# Antibody replacements at a helical site on a DUF3788 protein

The target was a bacterial DUF3788 domain-containing protein.

Target sequence: MDWNTLYSKEKSPSMEQVTEYINNSLWTDFNNRIQSTYRTRPWMEYSRCSMQSGWNIKYKKGGKSLCTLYPMQGYFIALVVVGSRELTEAEFLMPQCSDYVQTVFKNTKTGNGQKWLMLDVRDREIMDDVFRLINLRKRIPS

Starting antibody Fv: VH: QITLKESGPTLVKPTQTLTLTCTFSGFSLSTEVYIDSWIRQPPGKALEWLASILYNDDKSYNPSLKSRLTVTKDTSKNQVVLTMTNMDPVDTATYYCARLTVTMKEYWGQGTLVTVSS VL: DIQMTQSPSSLSTSVGDRVTITCRASQDINKYLAWYQQKPGKAPKLLIYDASKLESGVASRFSGSGSGTDFTFTISSLQPEDVATYFCQQRNGRPWTFGQGTKLEIK

Modelled complex:
Amino acid sequence: MDWNTLYSKEKSPSMEQVTEYINNSLWTDFNNRIQSTYRTRPWMEYSRCSMQSGWNIKYKKGGKSLCTLYPMQGYFIALVVVGSRELTEAEFLMPQCSDYVQTVFKNTKTGNGQKWLMLDVRDREIMDDVFRLINLRKRIPS
Amino acid sequence: QITLKESGPTLVKPTQTLTLTCTFSGFSLSTEVYIDSWIRQPPGKALEWLASILYNDDKSYNPSLKSRLTVTKDTSKNQVVLTMTNMDPVDTATYYCARLTVTMKEYWGQGTLVTVSS
Amino acid sequence: DIQMTQSPSSLSTSVGDRVTITCRASQDINKYLAWYQQKPGKAPKLLIYDASKLESGVASRFSGSGSGTDFTFTISSLQPEDVATYFCQQRNGRPWTFGQGTKLEIK
């Protein structure tokens, strides 16, 4: 059953229900890692955005977004923003990343000097790449 | 003005654990994004990448050696440390540390020859 | 693992000659190939990165070309100080892997 059908705006899921829907240990590993690394907690939010509507999970630190996570059956999507000040560093790191992440980075348009990367987190290699990119975001002075 | 220096034992007996330290000095410019690597070269043979540790503490290891390798970093001492367990005579090589920076500059230490024999 | 096949394994030629060394990757590595020079008893020195970009301070007689799987390194006019072993390295997949090297000598 589709995520938005299970959990309408009036029907906020618990984190346990998110974990059940995704049904992938990568989800638990991702959440444990981001919380321990950045000493942060998840925020459940509802979005009417046409690209990815419904309940999503956000992580923030120091007033900056780390990522937005969208539940899928068997995997999840991570939205990570690479800001204009991080683009050169992100390009430097691309050879360390999987072919999938390199391709998404190359094909994502730069808007207002930023790339809004939508990454399907299906395996640990991709998860490691997402954390490399999140780390660039956290390092930017405000 | 950036220099790297490998330090550690030059002679190790079979089965012992090797610990090598790379000390970085001469930083006059802050380079926030970099990759530090350990590479070895057996006498007369090709270079072999062992492990890398990124500025953000991400680590990667050569899969053929992963069970024997640990790389760590101590930023307060400007050091990167490689530990390799269960040394064997085939591990005799010159061991190098290297840093690749975001400007695509690459710095190597002079290397240290580690001989493994009884 | 991505295998790097380098040829020739050794080369003996004269000062002023054009030298060509090739490197083939077992799978597509995009442009992420480096060329190194190593003299006896010394650490490798990076000459070329991203297949064709010269490292700062490297003489213009050194050049590189190629993408995908087939790469070429060239010395346009061999100098006495160029006697060394030359290696390619791929940087697009882990483990990073090196060619076996080409030993360059002067007749």

The site was mostly helical. One stretch, from Thr88 to Gln102, presented nonpolar Phe92, Leu93 and Pro95 among polar neighbours, while another supplied Arg132, Asn135 and Leu136, followed by Arg139 in a loop.

Antibody residues are marked HC (heavy chain) or LC (light chain), and unmarked residues belong to the target. Numbering is sequential along each chain. All structures and changes in binding described here were predicted by computation, not measured.

## 1. HC Y34V and LC E55Q

HC Tyr34, in CDR-H1, only grazed Phe92, and LC Glu55, in CDR-L2, had no consistent contact with the target. Together the replacements were predicted to be beneficial, and both were carried forward. HC Val34 still grazed Phe92 and LC Gln55 found no partner, so the contacts did not explain the gain or show which replacement mattered.

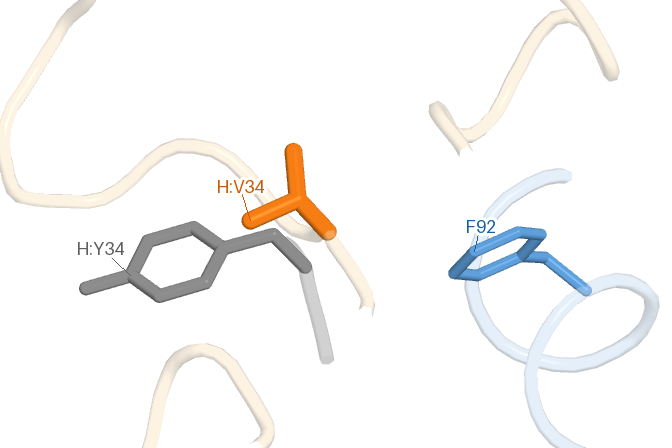
HC Y34V near Phe92, with the old side chain in gray, the new one in orange and the target in blue. Only one of the repeated predictions is pictured each time, with dashes for its possible hydrogen bonds; the description keeps to bonds found in a majority of the models.

## 2. HC D58G

HC Asp58, in CDR-H2, formed a salt bridge with Arg132. With glycine there, the design was expected to be a far weaker binder than the best design so far, and it was dropped. It could not be placed reliably on the target. Losing the carboxylate that paired with the arginine was the likely cause, although glycine may also have loosened the loop.

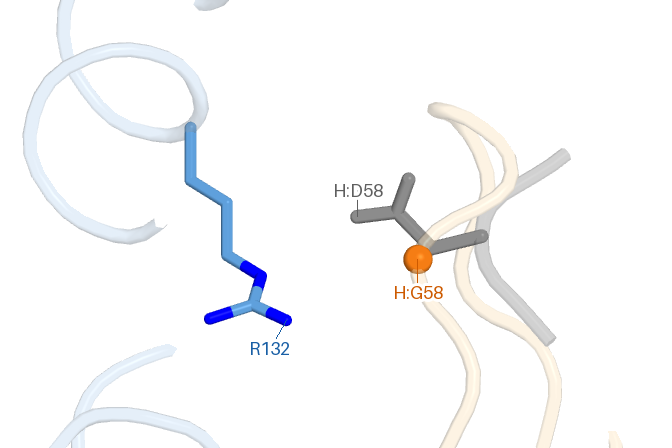
HC D58G beside the target's Arg132.

## 3. HC T103K

HC Thr103 lay in CDR-H3 without a lasting target contact. Its replacement by lysine was predicted to be neutral and was not kept. The lysine made no regular contact either, which suggested that the extra length and charge stayed clear of the interface.

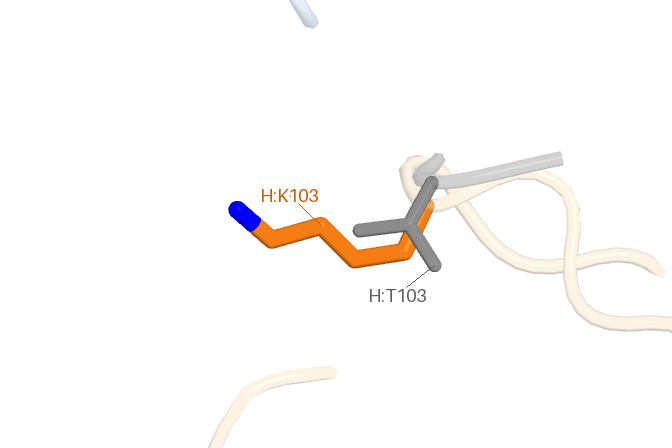
HC T103K, with no target residue near enough to be drawn.

## 4. LC N92D and LC W96Y

In CDR-L3, LC Asn92 hydrogen-bonded to Gln102, and LC Trp96 lightly touched the target's Gln96. Replacing both was predicted to be severely damaging, and neither change was retained. No dependable model of the complex emerged. Aspartate lacks the hydrogen-bond donor of asparagine's amide, and tyrosine fills less space than tryptophan, so either could have been responsible.

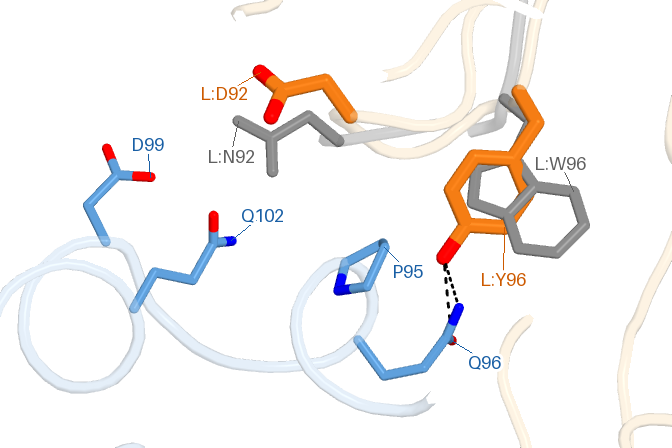
LC N92D and LC W96Y with the target's Pro95, Gln96, Asp99 and Gln102.

## 5. LC P95H

LC Pro95, also in CDR-L3, made no persistent contact with the target. Histidine in its place was expected to help, and this became the best design so far. The histidine did not engage the target itself, but nearby LC Gly93 gained a backbone-to-backbone hydrogen bond with the target's Pro95. Proline restricts backbone geometry, so removing it may have let the loop settle against the helix.

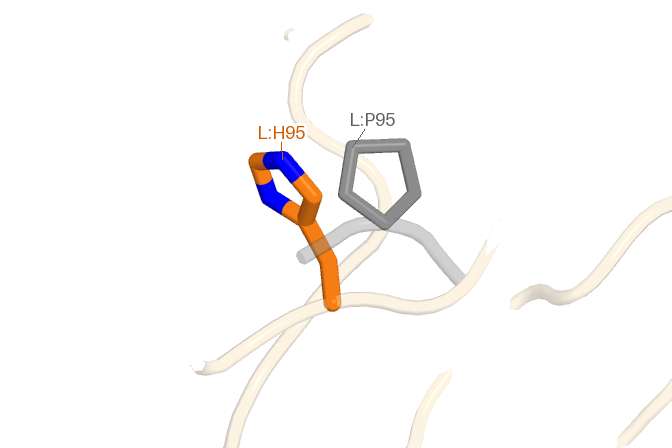
LC P95H, with no target residue within drawing distance.

## 6. HC Y55F

HC Tyr55, in CDR-H2, rested against Leu93 and Asn135 and hydrogen-bonded to Asn135 and the backbone of Arg132. The change to phenylalanine, which removed just the hydroxyl, was predicted to be advantageous and was kept.

The ring still lay against Leu93 and Asn135 and now reached Leu136, while HC Asn56 gained packing and a hydrogen bond with Asn135. A fully nonpolar ring probably suited the two leucines and left Asn135 available to the neighbouring amide. A hydrogen bond can be worth giving up when another group can take it over.

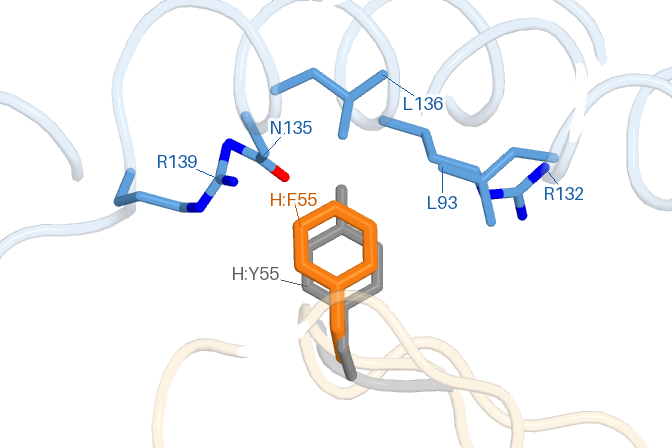
HC Y55F among Leu93, Arg132, Asn135, Leu136 and Arg139.

## 7. HC L54Q

HC Leu54, in CDR-H2, packed against Gln96 and Arg132. The glutamine design was expected to be a weaker binder, so leucine stayed. HC Gln54 hydrogen-bonded to both residues and still packed against Gln96, but HC Val33 lost Leu136 and HC Asn56 lost its bond to Asn135. The new bonds apparently did not repay those losses and the cost of taking a polar group out of water.

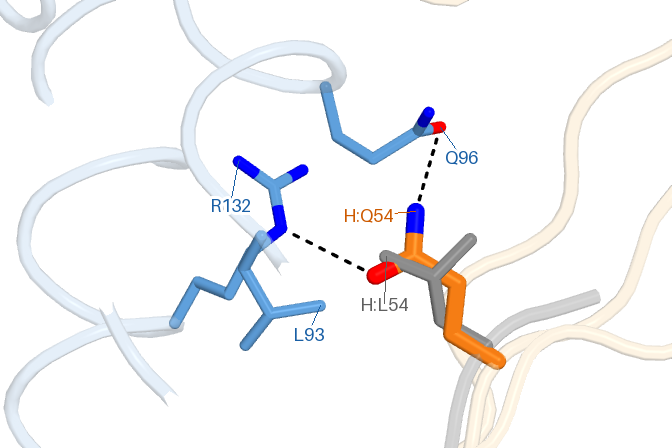
HC L54Q with Leu93, Gln96 and Arg132.

## 8. HC L54E and HC L100W

HC Leu54 lay against Gln96 and Arg132, and HC Leu100, in CDR-H3, against Phe92. This pair of replacements was predicted to be strongly deleterious and was discarded.

The antibody shifted on the target, leaving HC Glu54 just brushing Gln114 and HC Trp100 just brushing Trp116. HC Val33 lost Leu136, HC Phe55 lost its packing with Asn135, and HC Asn56 lost its hydrogen bond there. Either a charge or a bulky ring in place of a well-fitted leucine could have displaced the loops.

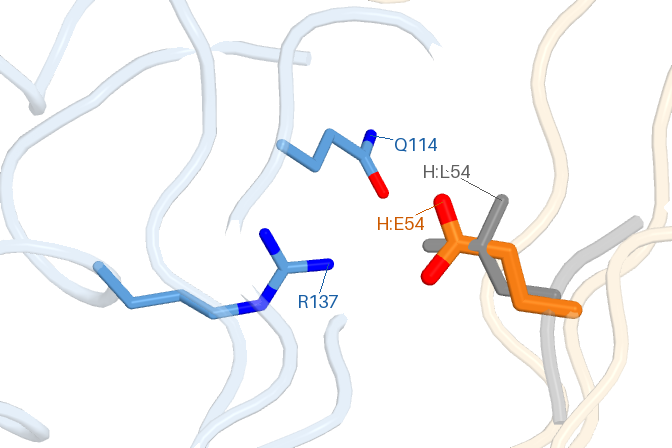
HC L54E with Gln114 and Arg137, the old binder superimposed on the new pose.

## 9. HC T31H

HC Thr31, in CDR-H1, made marginal contact with Arg139. Histidine was predicted to be tolerated, with no clear gain, and was not adopted. It had no stable target contact. Elsewhere, LC Arg94 gained a salt bridge with Asp128, a reminder that an added contact need not improve predicted binding.

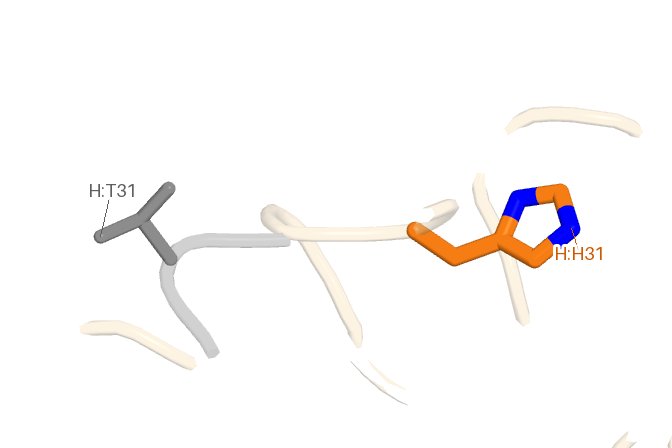
HC T31H, with the old binder laid onto the new pose and no target residue close enough to show.

## 10. HC V33F and LC W96N

HC Val33, in CDR-H1, nestled among Glu89, Phe92, Leu93 and Leu136, while LC Trp96 skimmed Gln96. The two replacements together were expected to hurt, and the best design so far stood.

HC Phe33 kept its predecessor's partners except Leu93, and LC Asn96 had no regular contact. HC Leu54 lost its packing with Arg132, as did HC Phe55 with Asn135 and Leu136. The larger ring may have crowded CDR-H2 away, though removing the tryptophan could also have contributed.

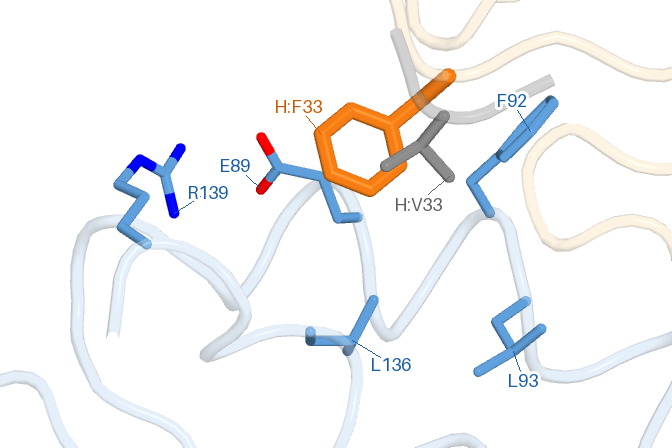
HC V33F among Glu89, Phe92, Leu93, Leu136 and Arg139.

## 11. HC V34H and LC N92Y

HC Val34 made only glancing contact with Phe92, and LC Asn92 hydrogen-bonded to Gln102. The resulting design was expected to be a much weaker binder and was set aside.

HC His34 still only grazed Phe92, while LC Tyr92 bonded to Asp99 instead of Gln102. HC Val33 lost Leu136, HC Leu54 lost Gln96, and HC Asn56 lost its bond to Asn135. As in design 4, a large predicted loss accompanied removal of LC Asn92. This suggested that the small amide mattered, but neither design isolated it.

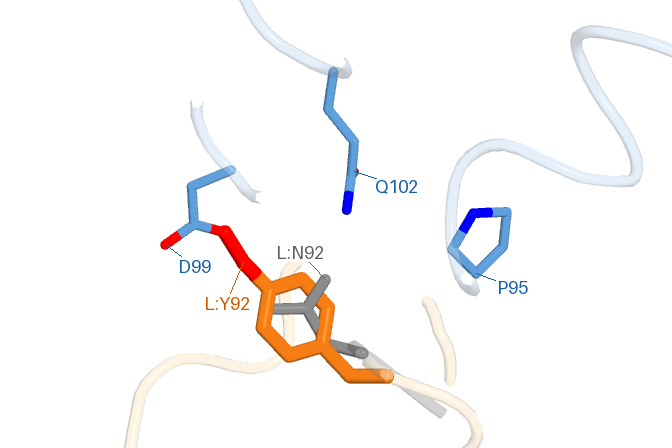
LC N92Y with the target's Pro95, Asp99 and Gln102.

## 12. HC N56D and LC G93T

HC Asn56 packed against and hydrogen-bonded to Asn135, and LC Gly93 made the backbone bond to the target's Pro95. Changing both was predicted to be highly damaging, so neither was carried forward.

HC Asp56 formed a salt bridge with Arg132 instead, LC Thr93 scarcely met Pro95, and LC Asn92 lost its bond to Gln102. HC Val33 also lost Leu136. New packing of HC Phe55 with Arg139 and LC Arg94 with Gln96 did not compensate. The charge may have redirected CDR-H2, or the branched threonine may have distorted CDR-L3.

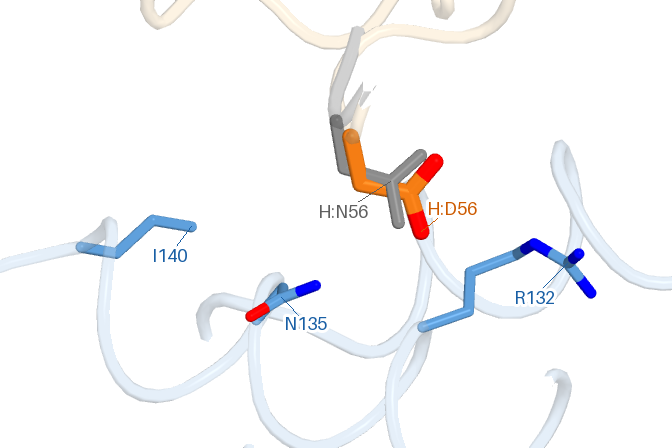
HC N56D with Arg132, Asn135 and Ile140.

## 13. HC D57Y and HC T101I

HC Asp57, in CDR-H2, had no settled target contact, and HC Thr101, in CDR-H3, brushed Phe92. With both replaced, the antibody was expected to be a stronger binder and became the best design so far. HC Tyr57 remained without a partner and HC Ile101 still only brushed Phe92, but HC Phe55 gained packing against Arg139. The benefit was probably indirect and could not be assigned to either replacement.

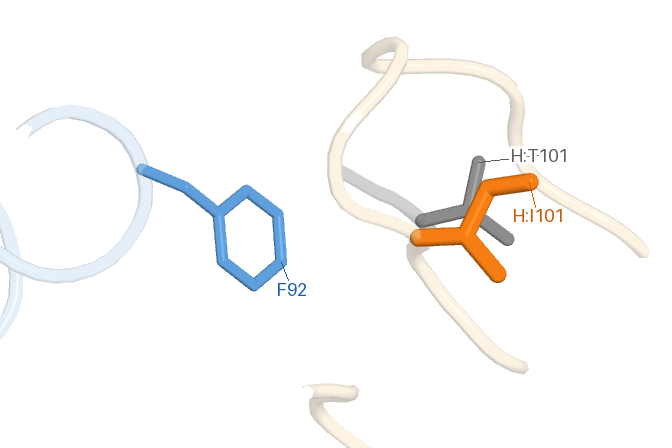
HC T101I near Phe92.

## 14. HC F55Y and HC I101F

HC Phe55 lay against Leu93, Asn135, Leu136 and Arg139, while HC Ile101 touched Phe92 lightly. These replacements were expected to hurt greatly and were rejected.

HC Tyr55 recovered its bonds to Asn135 and the Arg132 backbone but lost Arg139, and HC Phe101 merely grazed Phe92. HC Asn56 lost its bond to Asn135, and HC Val33 lost Leu136. Consistent with design 6, the hydroxyl seemed to compete with HC Asn56, although the bulk of HC Phe101 may have added to the loss.

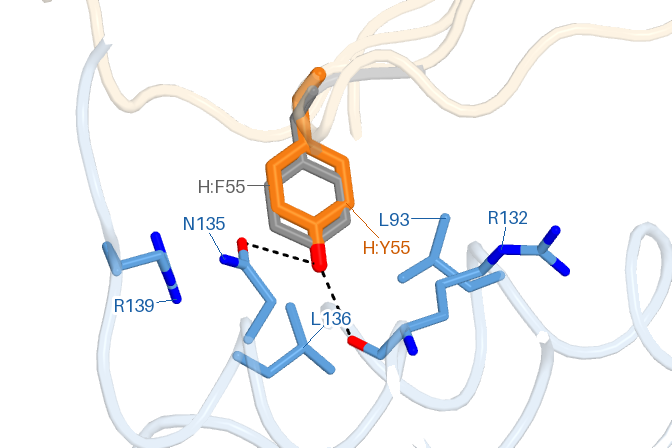
HC F55Y among Leu93, Arg132, Asn135, Leu136 and Arg139.

## The overall best design and what the target favored

Design 13 was the best overall and was expected to be a far stronger binder than the starting antibody. It carried HC Y34V, Y55F, D57Y and T101I, with LC E55Q and P95H.

Final sequence: VH: QITLKESGPTLVKPTQTLTLTCTFSGFSLSTEVVIDSWIRQPPGKALEWLASILFNYDKSYNPSLKSRLTVTKDTSKNQVVLTMTNMDPVDTATYYCARLIVTMKEYWGQGTLVTVSS VL: DIQMTQSPSSLSTSVGDRVTITCRASQDINKYLAWYQQKPGKAPKLLIYDASKLQSGVASRFSGSGSGTDFTFTISSLQPEDVATYFCQQRNGRHWTFGQGTKLEIK

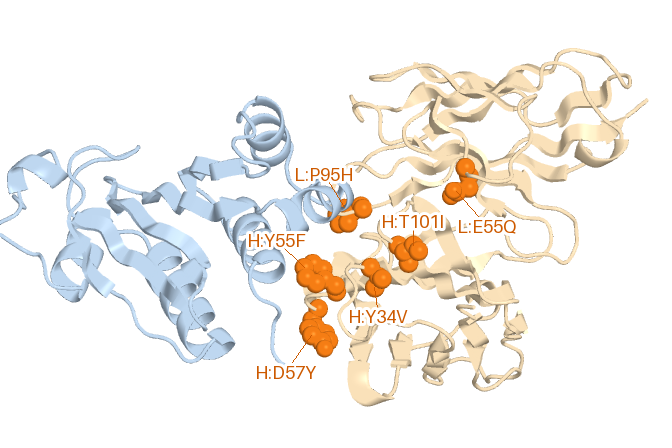
The final complex, with the target in pale blue, the binder in pale orange and side chains that differ from the start as orange spheres.

The predictions favored a nonpolar surface around Phe92, supplied by HC Val33, Ile35, Leu100, Val102 and Met104. In CDR-H2, they favored leucine at HC 54 against Arg132, a ring without a hydroxyl at HC 55 against Leu93 and Leu136, and an acid at HC 58, which finally paired with both Arg33 and Arg132.

The best design also kept neutral amides at HC 56 and LC 92, bonded to Asn135 and Gln102 respectively. LC Gly93 bonded to the backbone of the target's Pro95, while aromatic LC Tyr32 and LC Trp96 covered Pro95 and Gln96.

The predictions argued against polar side chains at HC 54 and against removing HC Asp58. Less certainly, because those replacements came in pairs, they disfavored larger rings at HC 33 and HC 100 and changes to HC Asn56, LC Asn92, LC Gly93 or LC Trp96. Most of the retained replacements had little or no target contact, so the predictions favored preserving these interface residues while varying their neighbours.